# Designing an antibody Fv against a mycobacterial ESAT-6-like protein

The target is an ESAT-6-like protein from Mycobacteriaceae: MSTDITVQFERTRQLAAELDAEAAKVKQILEEETALMADIGGMWSGTASEQFNQQYREWNKEADEEAQALDQLCAAVHAGIDTLNTTESDVAGMFT

The starting Fv, numbered sequentially along each chain: VH: QVQLQESGPGLVAPSQSLSITCTVSGFSLLAYNVNWVRQPPGKGLEWLGMIKSDGTTYYNSALKSRLSISKDNSKSQVFLKMNSLHTDDTARYYCARDQLMRMAYWGQGTTLTVSS VL: DIVLTQSPASLSASVGETVTITCRASGNIGWDLAWYQQKQGKSPQLLVYYASILKDGVPSRFSGSGSGTQYSLKINSLQPDDFGSYYCQHLGLDSKTFGGGTKLEIK

In silico complex, binder last:
Amino acid sequence: MSTDITVQFERTRQLAAELDAEAAKVKQILEEETALMADIGGMWSGTASEQFNQQYREWNKEADEEAQALDQLCAAVHAGIDTLNTTESDVAGMFT
Amino acid sequence: QVQLQESGPGLVAPSQSLSITCTVSGFSLLAYNVNWVRQPPGKGLEWLGMIKSDGTTYYNSALKSRLSISKDNSKSQVFLKMNSLHTDDTARYYCARDQLMRMAYWGQGTTLTVSS
Amino acid sequence: DIVLTQSPASLSASVGETVTITCRASGNIGWDLAWYQQKQGKSPQLLVYYASILKDGVPSRFSGSGSGTQYSLKINSLQPDDFGSYYCQHLGLDSKTFGGGTKLEIK
């Protein structure tokens, strides 16, 4: 039944770490796409790239928002784990 | 709250090695890249290298032969190691969190003096 | 690695003036450029990324521009709090070199 509370917390922390790693992969893809789009804009140099620059800035805002949402999701999972760990420690102390 | 804090030996003799630790809190090293930057007294910023969330490292090509960056994700620590120190390596050493190729969060820095 | 050359190395200006700091890249880096402010005794602060996007919370009197190999940071209506050093940085995937810096002194 309880493969022990310690094992459950360790497994939950492992899943949270896997979520962090997947979020980092998404952010890495956004970084690479951002750099590619910046390189494309630079190939034209001067005024020819001005309209592309506007589209690129809009895309950057959306990429920032996605990265922030991923950060908030990961932070919420870790905060939830910390709350569970604190609550379990408090309950355990009540029986000693 | 995102925090980075550097700690190091302060004073080191020439030809020896340096190890500086960046301790982070408020974020996971599995999710963010960390950069190292130094600033000699009265001079500008010099990028040293970075370690990405997946452990991949990149270095300033001029210093690459002397630098090593590693991390311990479970301890929330990033390590900068530099061999064969010279007096020119005297500087303030910063770590900074990299988000979408932007270094918006910096530590306060730690001073290294290389002197006999 | 890309080399960034900033100019001027230093300048003095009065409160209320407009100043422009320039950064030249040794090769085409498109929009992969950031600007930082560093006040004496403090860590650097990000102002602008991707050549022209202001970081949240940065006053609108700061603006970045340029592409390719030529970039500028413009500060309109200079304030006393703008005193310090300014650095451009290449936002490379594998290299993030800084320019030599520009020291701005308020008269």
């Amino acid at each position: 039944m309880s493969t022990d509370i310690t094992v459950q917390f360790e497994r939950t922390r492992q899943l949270a770490a896997e979520l962090d790693a997947e979020a980092a992969k998404v952010k890495q893809i956004l970084e690479e796409e951002t750099a590619l789009m910046a390189d494309i804009g630079g190939m034209w140099s001067g005024t020819a790239s001005e309209q592309f620059n506007q589209q690129y800035r809009e895309w950057n805002k959306e990429a920032d928002e996605e990265a922030q949402a991923l950060d908030q999701l990961c932070a919420a999972v870790h905060a939830g784990i910390d709350t569970l760990n604190t609550t379990e420690s408090d309950v355990a102390g009540m029986f000693t | 709250q995102v925090q980075l804090q550097e700690s190091g030996p302060g004073l080191v003799a020439p030809s020896q090695s340096l190890s500086i630790t960046c301790t982070v809190s408020g974020f996971s090293l599995l999710a963010y890249n960390v950069n190292w930057v130094r600033q000699p007294p009265g001079k500008g910023l010099e990028w040293l290298g970075m370690i990405k969330s997946d452990g991949t490292t990149y270095y300033n090509s001029a210093l690459k032969s002397r630098l090593s960056i590693s991390k311990d994700n479970s301890k929330s620590q990033v390590f900068l190691k530099m061999n064969s120190l010279h007096t020119d390596d005297t500087a303030r050493y910063y770590c900074a969190r990299d988000q979408l190729m932007r270094m918006a969060y910096w530590g306060q820095g730690t001073t290294l003096t290389v002197s006999s | 690695d890309i080399v960034l050359t900033q100019s001027p190395a230093s300048l003095s200006a009065s409160v209320g003036e407009t100043v422009t700091i320039t950064c030249r890249a040794s090769g085409n880096i498109g929009w992969d450029l950031a600007w930082y402010q560093q006040k004496q005794g403090k860590s650097p602060q990000l102002l602008v990324y991707y050549a022209s996007i202001l970081k949240d919370g940065v006053p609108s009197r700061f603006s970045g521009s340029g592409s390719g190999t030529q970039y500028s940071l413009k500060i309109n209506s200079l304030q006393p709090d703008d005193f310090g050093s300014y650095y451009c940085q290449h936002l490379g995937l594998d290299s993030k070199t800084f320019g030599g810096g520009t020291k701005l002194e308020i008269k």

All structures and binding effects here come from computation, and none has been measured.

## Light D32I

What happens when isoleucine replaces aspartate in CDR-L1? Light D32I is predicted to be beneficial and becomes the current lead. The aspartate sits close to target D39, like charge against like charge, whereas isoleucine packs against target T34 and A38. Removing the repulsion and covering a small nonpolar patch probably both help. Nearby, heavy M101 also reaches target T34, while light W31 trades target G41 and F52 for R57.

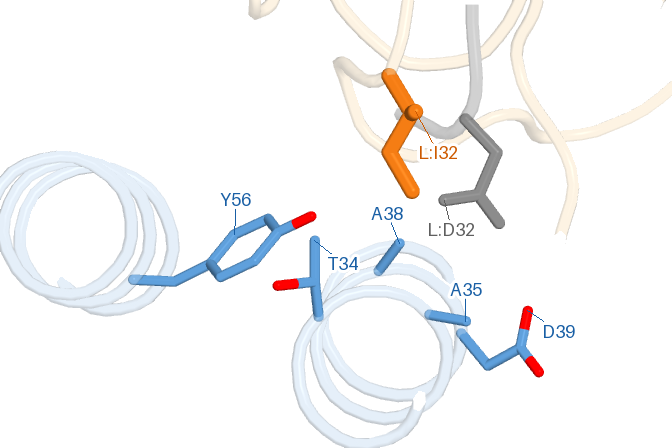
Light D32I near target T34, A38 and D39, with the old side chain in gray, the new one in orange and target residues in blue. Each close-up shows one of several predicted models, with close polar atoms joined by dashes; only those that persist from model to model count as bonds in the text.

## Light W31I

Does isoleucine suit the neighboring position? Light W31I ranks lower than the current lead and is set aside. The tryptophan lies against target N53, Y56 and R57, and without it the complex cannot be modelled with confidence. A broad aromatic ring may cover these residues in a way that a short, branched side chain cannot.

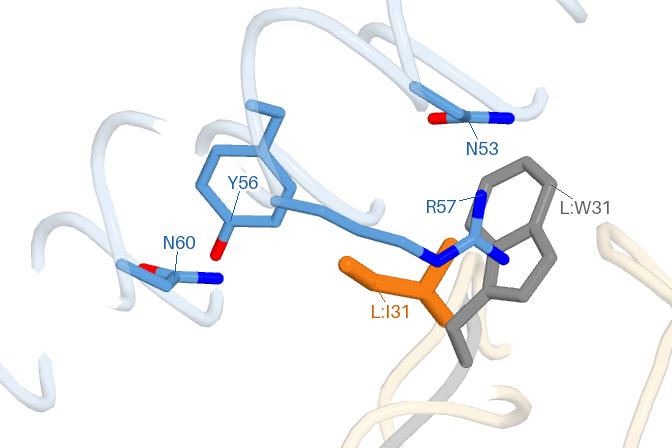
Light W31I with target N53, Y56 and R57.

## Heavy M101R

How does arginine fare in place of the CDR-H3 methionine? Heavy M101R is a large predicted loss. Methionine rests against target E31 and T34, while the arginine design has no reliable pose. A positive charge beside a glutamate may look attractive, but this spot probably suits a flexible nonpolar chain better than a bulky charged group that is costly to bury.

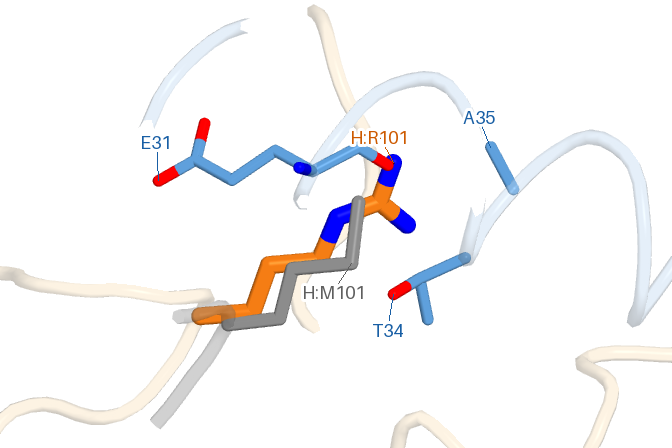
Heavy M101R with target E31, T34 and A35.

## Heavy N33H

What does histidine do at this CDR-H1 position? Heavy N33H is predicted to be neutral, so the current lead stands. Asparagine only grazes target E31, and histidine forms a hydrogen bond with it. However, heavy K52 loses its salt bridge to that same glutamate, and heavy S53 loses a hydrogen bond to target Q28. The gain and the losses appear to cancel.

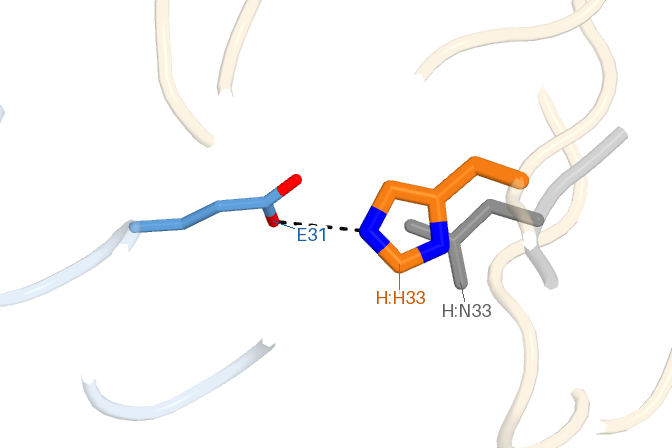
Heavy N33H with target E31.

## Light G30K

What if the CDR-L1 glycine becomes lysine? Light G30K is computed to be unfavorable. Glycine makes only a glancing contact with target A38, and with lysine the binding pose becomes uncertain. The long side chain may not fit, or the loop may need a backbone shape that glycine adopts more easily than other residues.

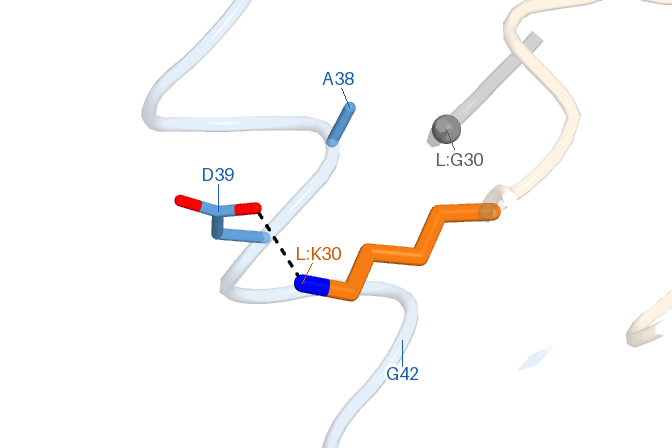
Light G30K with target A38, D39 and G42.

## Light G30S

And what about serine at the same position? Light G30S also ranks lower, and glycine stays. Once more, the light touch on target A38 gives way to a complex that cannot be placed reliably. Serine is small and uncharged, so lysine's length and charge are unlikely to be the whole explanation. Both results suggest that the loop needs glycine's flexibility or its lack of a side chain.

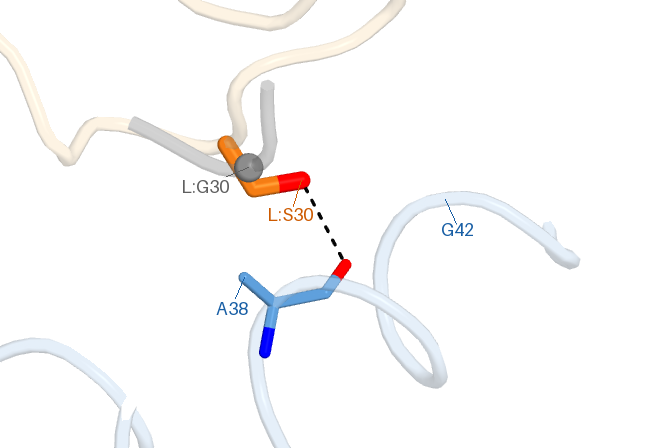
Light G30S with target A38 and G42.

## Heavy Q99Y

What comes of exchanging the CDR-H3 glutamine for tyrosine? Heavy Q99Y is a large predicted gain and becomes the current lead, carrying light D32I with it. By this stage the glutamine merely brushes target E31, D64, Q68 and D71. Tyrosine hydrogen bonds to the backbone of target K27 and packs against K27, E31 and A67.

The pose moves too. Heavy L30 gains a backbone hydrogen bond to target Q28 and heavy A31 settles against target A24 and K27, while some polar contacts go, including the salt bridge from heavy K52 to target E31. The benefit probably reflects both a firmer anchor and the new seating.

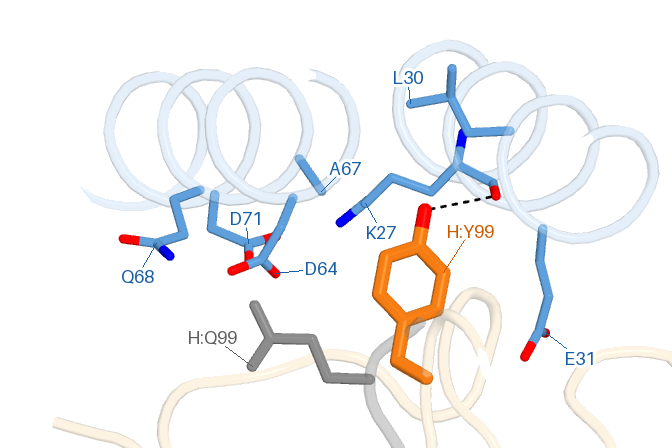
Heavy Q99Y with target K27, E31, A67 and D71.

## Light L93S

What is the effect of serine in place of the CDR-L3 leucine? Light L93S is predicted to be neutral and is not carried forward. Leucine packs against target A35, whereas serine has no consistent contact with the target. That bit of nonpolar packing therefore seems to contribute little.

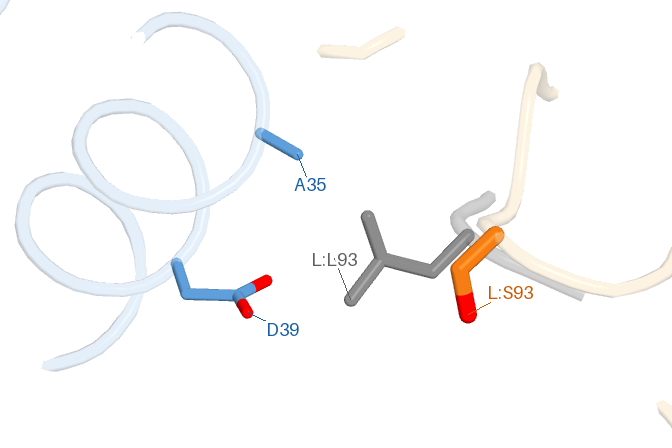
Light L93S with target A35 and D39.

## Heavy Y99L

How does leucine compare with the new tyrosine? Heavy Y99L is inferior by the score, so tyrosine remains. Leucine still packs against target K27 and E31, but it misses A67 and cannot form the hydrogen bond to the K27 backbone. The pose shifts, restoring the heavy K52 salt bridge but undoing the contacts that heavy L30 and A31 gain with tyrosine. Nonpolar packing alone seems to offer less here than packing with a polar anchor.

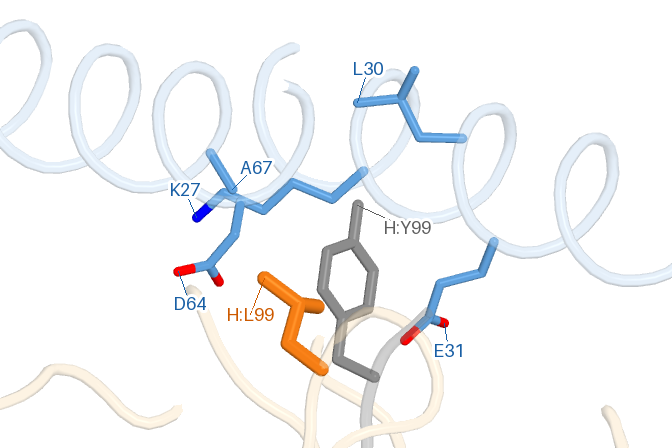
Heavy Y99L with target K27, E31 and A67.

## Heavy L100F

What happens when the next CDR-H3 residue becomes aromatic? Heavy L100F is predicted to be strongly deleterious. Leucine sits among target L30, E31, T34, A63 and D64, with backbone hydrogen bonds to E31 and N60. Phenylalanine keeps most of that packing but loses T34 and those hydrogen bonds. Heavy Y99 and R102 lose contacts as well, suggesting that the rigid ring pushes the loop out of its close fit against the helices.

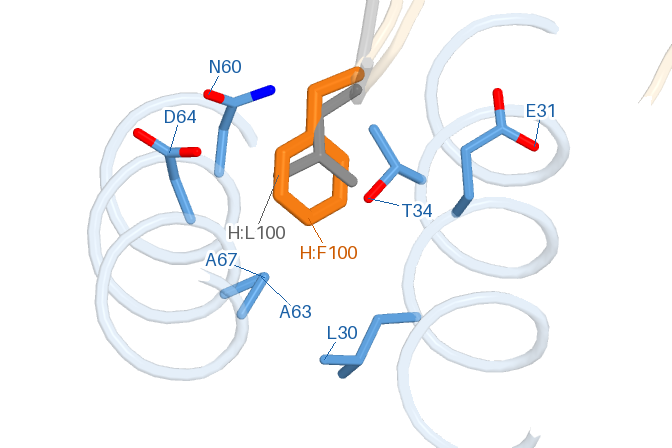
Heavy L100F with target L30, E31, T34, N60, A63 and D64.

## Heavy Y32T

How does threonine do in place of the CDR-H1 tyrosine? Heavy Y32T ranks far lower. Tyrosine packs against target K27 and D71 and hydrogen bonds to D71, while threonine makes no lasting contact. Both side chains carry a hydroxyl, but threonine probably lacks the reach to use it, and it has no ring to lay on the surface.

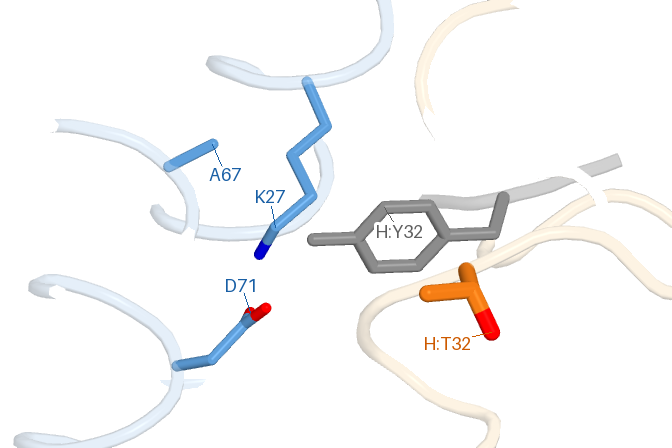
Heavy Y32T with target K27, A67 and D71.

## Heavy N33R

What does arginine bring to the position where histidine was tried? Heavy N33R is a predicted loss. In the current lead, asparagine hydrogen bonds to target E31, and arginine turns this into a salt bridge. The contacts do not explain the drop. Still, neither histidine nor arginine improves the design, so a stronger-looking link to E31 from here is no guarantee of a gain.

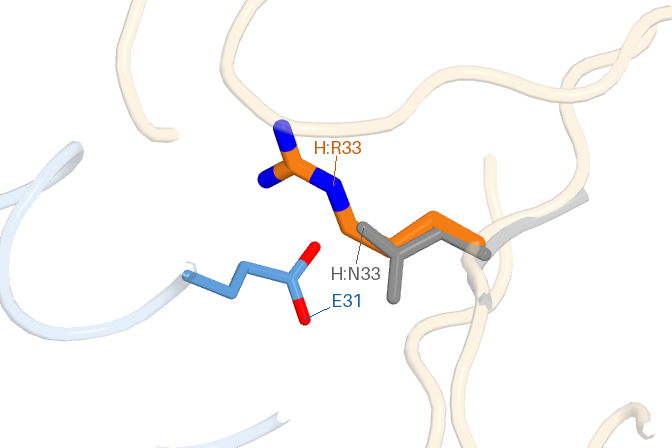
Heavy N33R with target E31.

## Heavy Y99N

What if the CDR-H3 tyrosine becomes asparagine? Heavy Y99N is far superior by the score and takes over as the current lead. Tyrosine's packing and its bond to the target backbone give way to hydrogen bonds with target K27 and D71. The pose shifts again: heavy L30 now meets target A17, and heavy A31 packs against target D20 and regains a backbone hydrogen bond to K27.

Size alone evidently does not decide this position. The two replacements that bring gains, tyrosine and asparagine, both hydrogen bond to K27, which leucine and the longer amide of glutamine do not. A well-placed polar group is the likely common factor, although its effect cannot be separated from the change in pose.

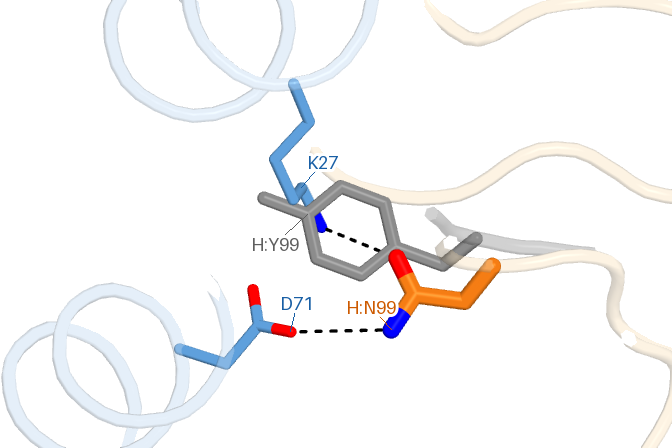
Heavy Y99N with target K27 and D71, the old binder laid onto the new pose.

## Heavy S28L

How does leucine fare in place of this CDR-H1 serine? Heavy S28L is computed to be highly unfavorable. Serine hydrogen bonds to target D20, whereas leucine only skims D20 and H78. Heavy L30 also slips off target A17, and heavy A31 off D20. An aspartate is a poor partner for a hydrocarbon side chain, and the small hydroxyl probably helps hold this end of the loop in place.

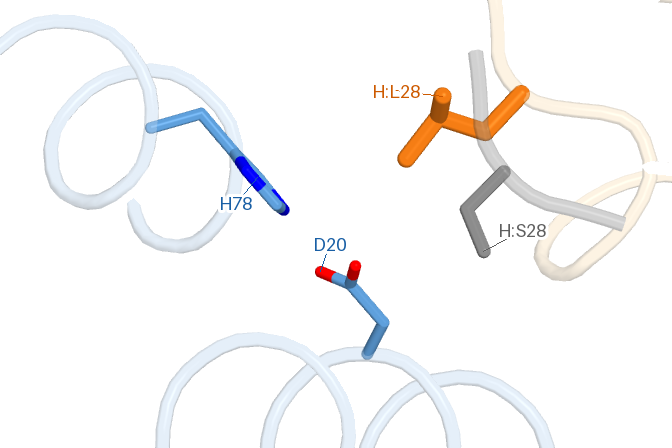
Heavy S28L with target D20 and H78.

## Heavy A31K

What follows when the nearby alanine becomes lysine? Heavy A31K is a large predicted loss. Lysine keeps alanine's packing against target D20 and its backbone hydrogen bond to K27, and it adds a contact with target C74, while heavy L30 loses target A17. These modest changes do not account for so large a drop. Crowding, or a positive charge brought close to target K27, may play a part.

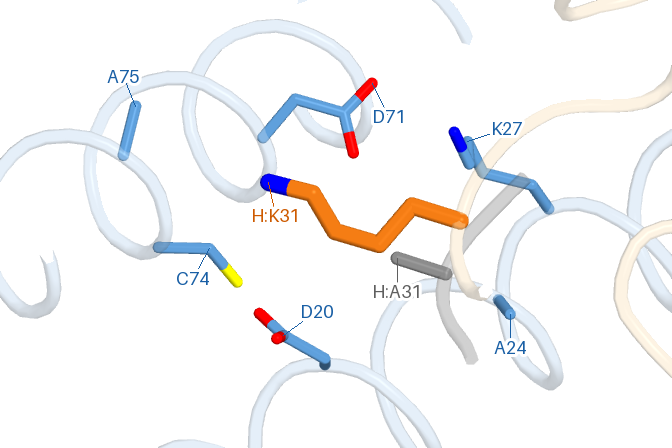
Heavy A31K with target D20, K27 and C74.

## Heavy R102F

What does phenylalanine do in place of the CDR-H3 arginine? Heavy R102F is predicted to be deleterious and is not kept. Arginine forms a salt bridge with target D64, while phenylalanine finds no stable partner, and light Y50 loses its own hydrogen bond to D64. Heavy Y32 and L100 pick up some contacts, but these apparently cannot make up for the missing charge pair.

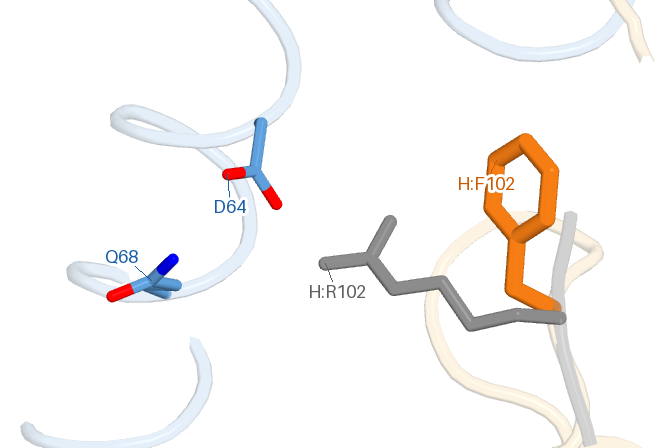
Heavy R102F with target D64 and Q68.

## The design with light D32I and heavy Q99N

The best design overall carries light D32I and heavy Q99N, the latter reached by way of tyrosine. It ranks far higher than the starting Fv, and its interface is predicted with confidence.

Its sequence is: VH: QVQLQESGPGLVAPSQSLSITCTVSGFSLLAYNVNWVRQPPGKGLEWLGMIKSDGTTYYNSALKSRLSISKDNSKSQVFLKMNSLHTDDTARYYCARDNLMRMAYWGQGTTLTVSS VL: DIVLTQSPASLSASVGETVTITCRASGNIGWILAWYQQKQGKSPQLLVYYASILKDGVPSRFSGSGSGTQYSLKINSLQPDDFGSYYCQHLGLDSKTFGGGTKLEIK

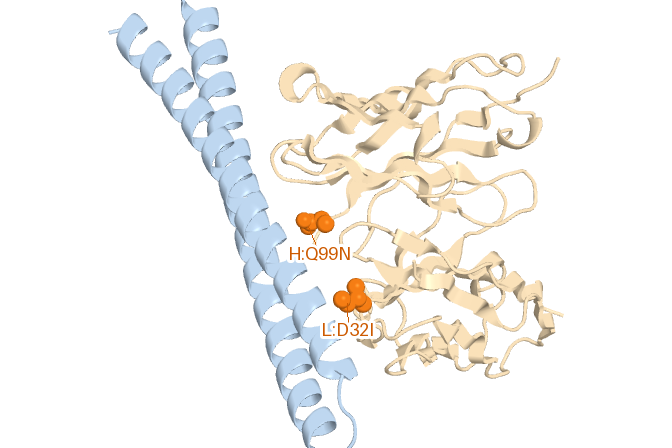
The whole final complex, with the target in pale blue, the binder in pale orange and the side chains that differ from the start as orange spheres.

## What this target wants from a binder

The predictions favor a CDR-H3 closely fitted to the target's helices. Heavy position 99 does best with asparagine, which hydrogen bonds to target K27 and D71. Heavy L100 and M101 supply non-aromatic, nonpolar packing around target E31, T34 and A67, and heavy R102 supplies a positive charge for target D64.

In CDR-H1, they favor a small hydrogen bond donor at heavy 28 facing target D20, a compact alanine at heavy 31, and a tyrosine at heavy 32 that can reach target D71. In CDR-L1, they favor glycine at light 30, tryptophan at light 31 against target N53, Y56 and R57, and a nonpolar residue at light 32 over target T34, A35 and A38. Light 93 appears more tolerant, accepting serine, and heavy 33 accepts histidine.

The predictions argue against an acidic side chain near target D39, a phenylalanine ring at heavy 100, and nonpolar replacements for the residues that pair with target D20 and D64. They also warn against adding positive charge simply because the surface is acidic: every lysine or arginine introduced here ranks lower, even the one that forms a salt bridge.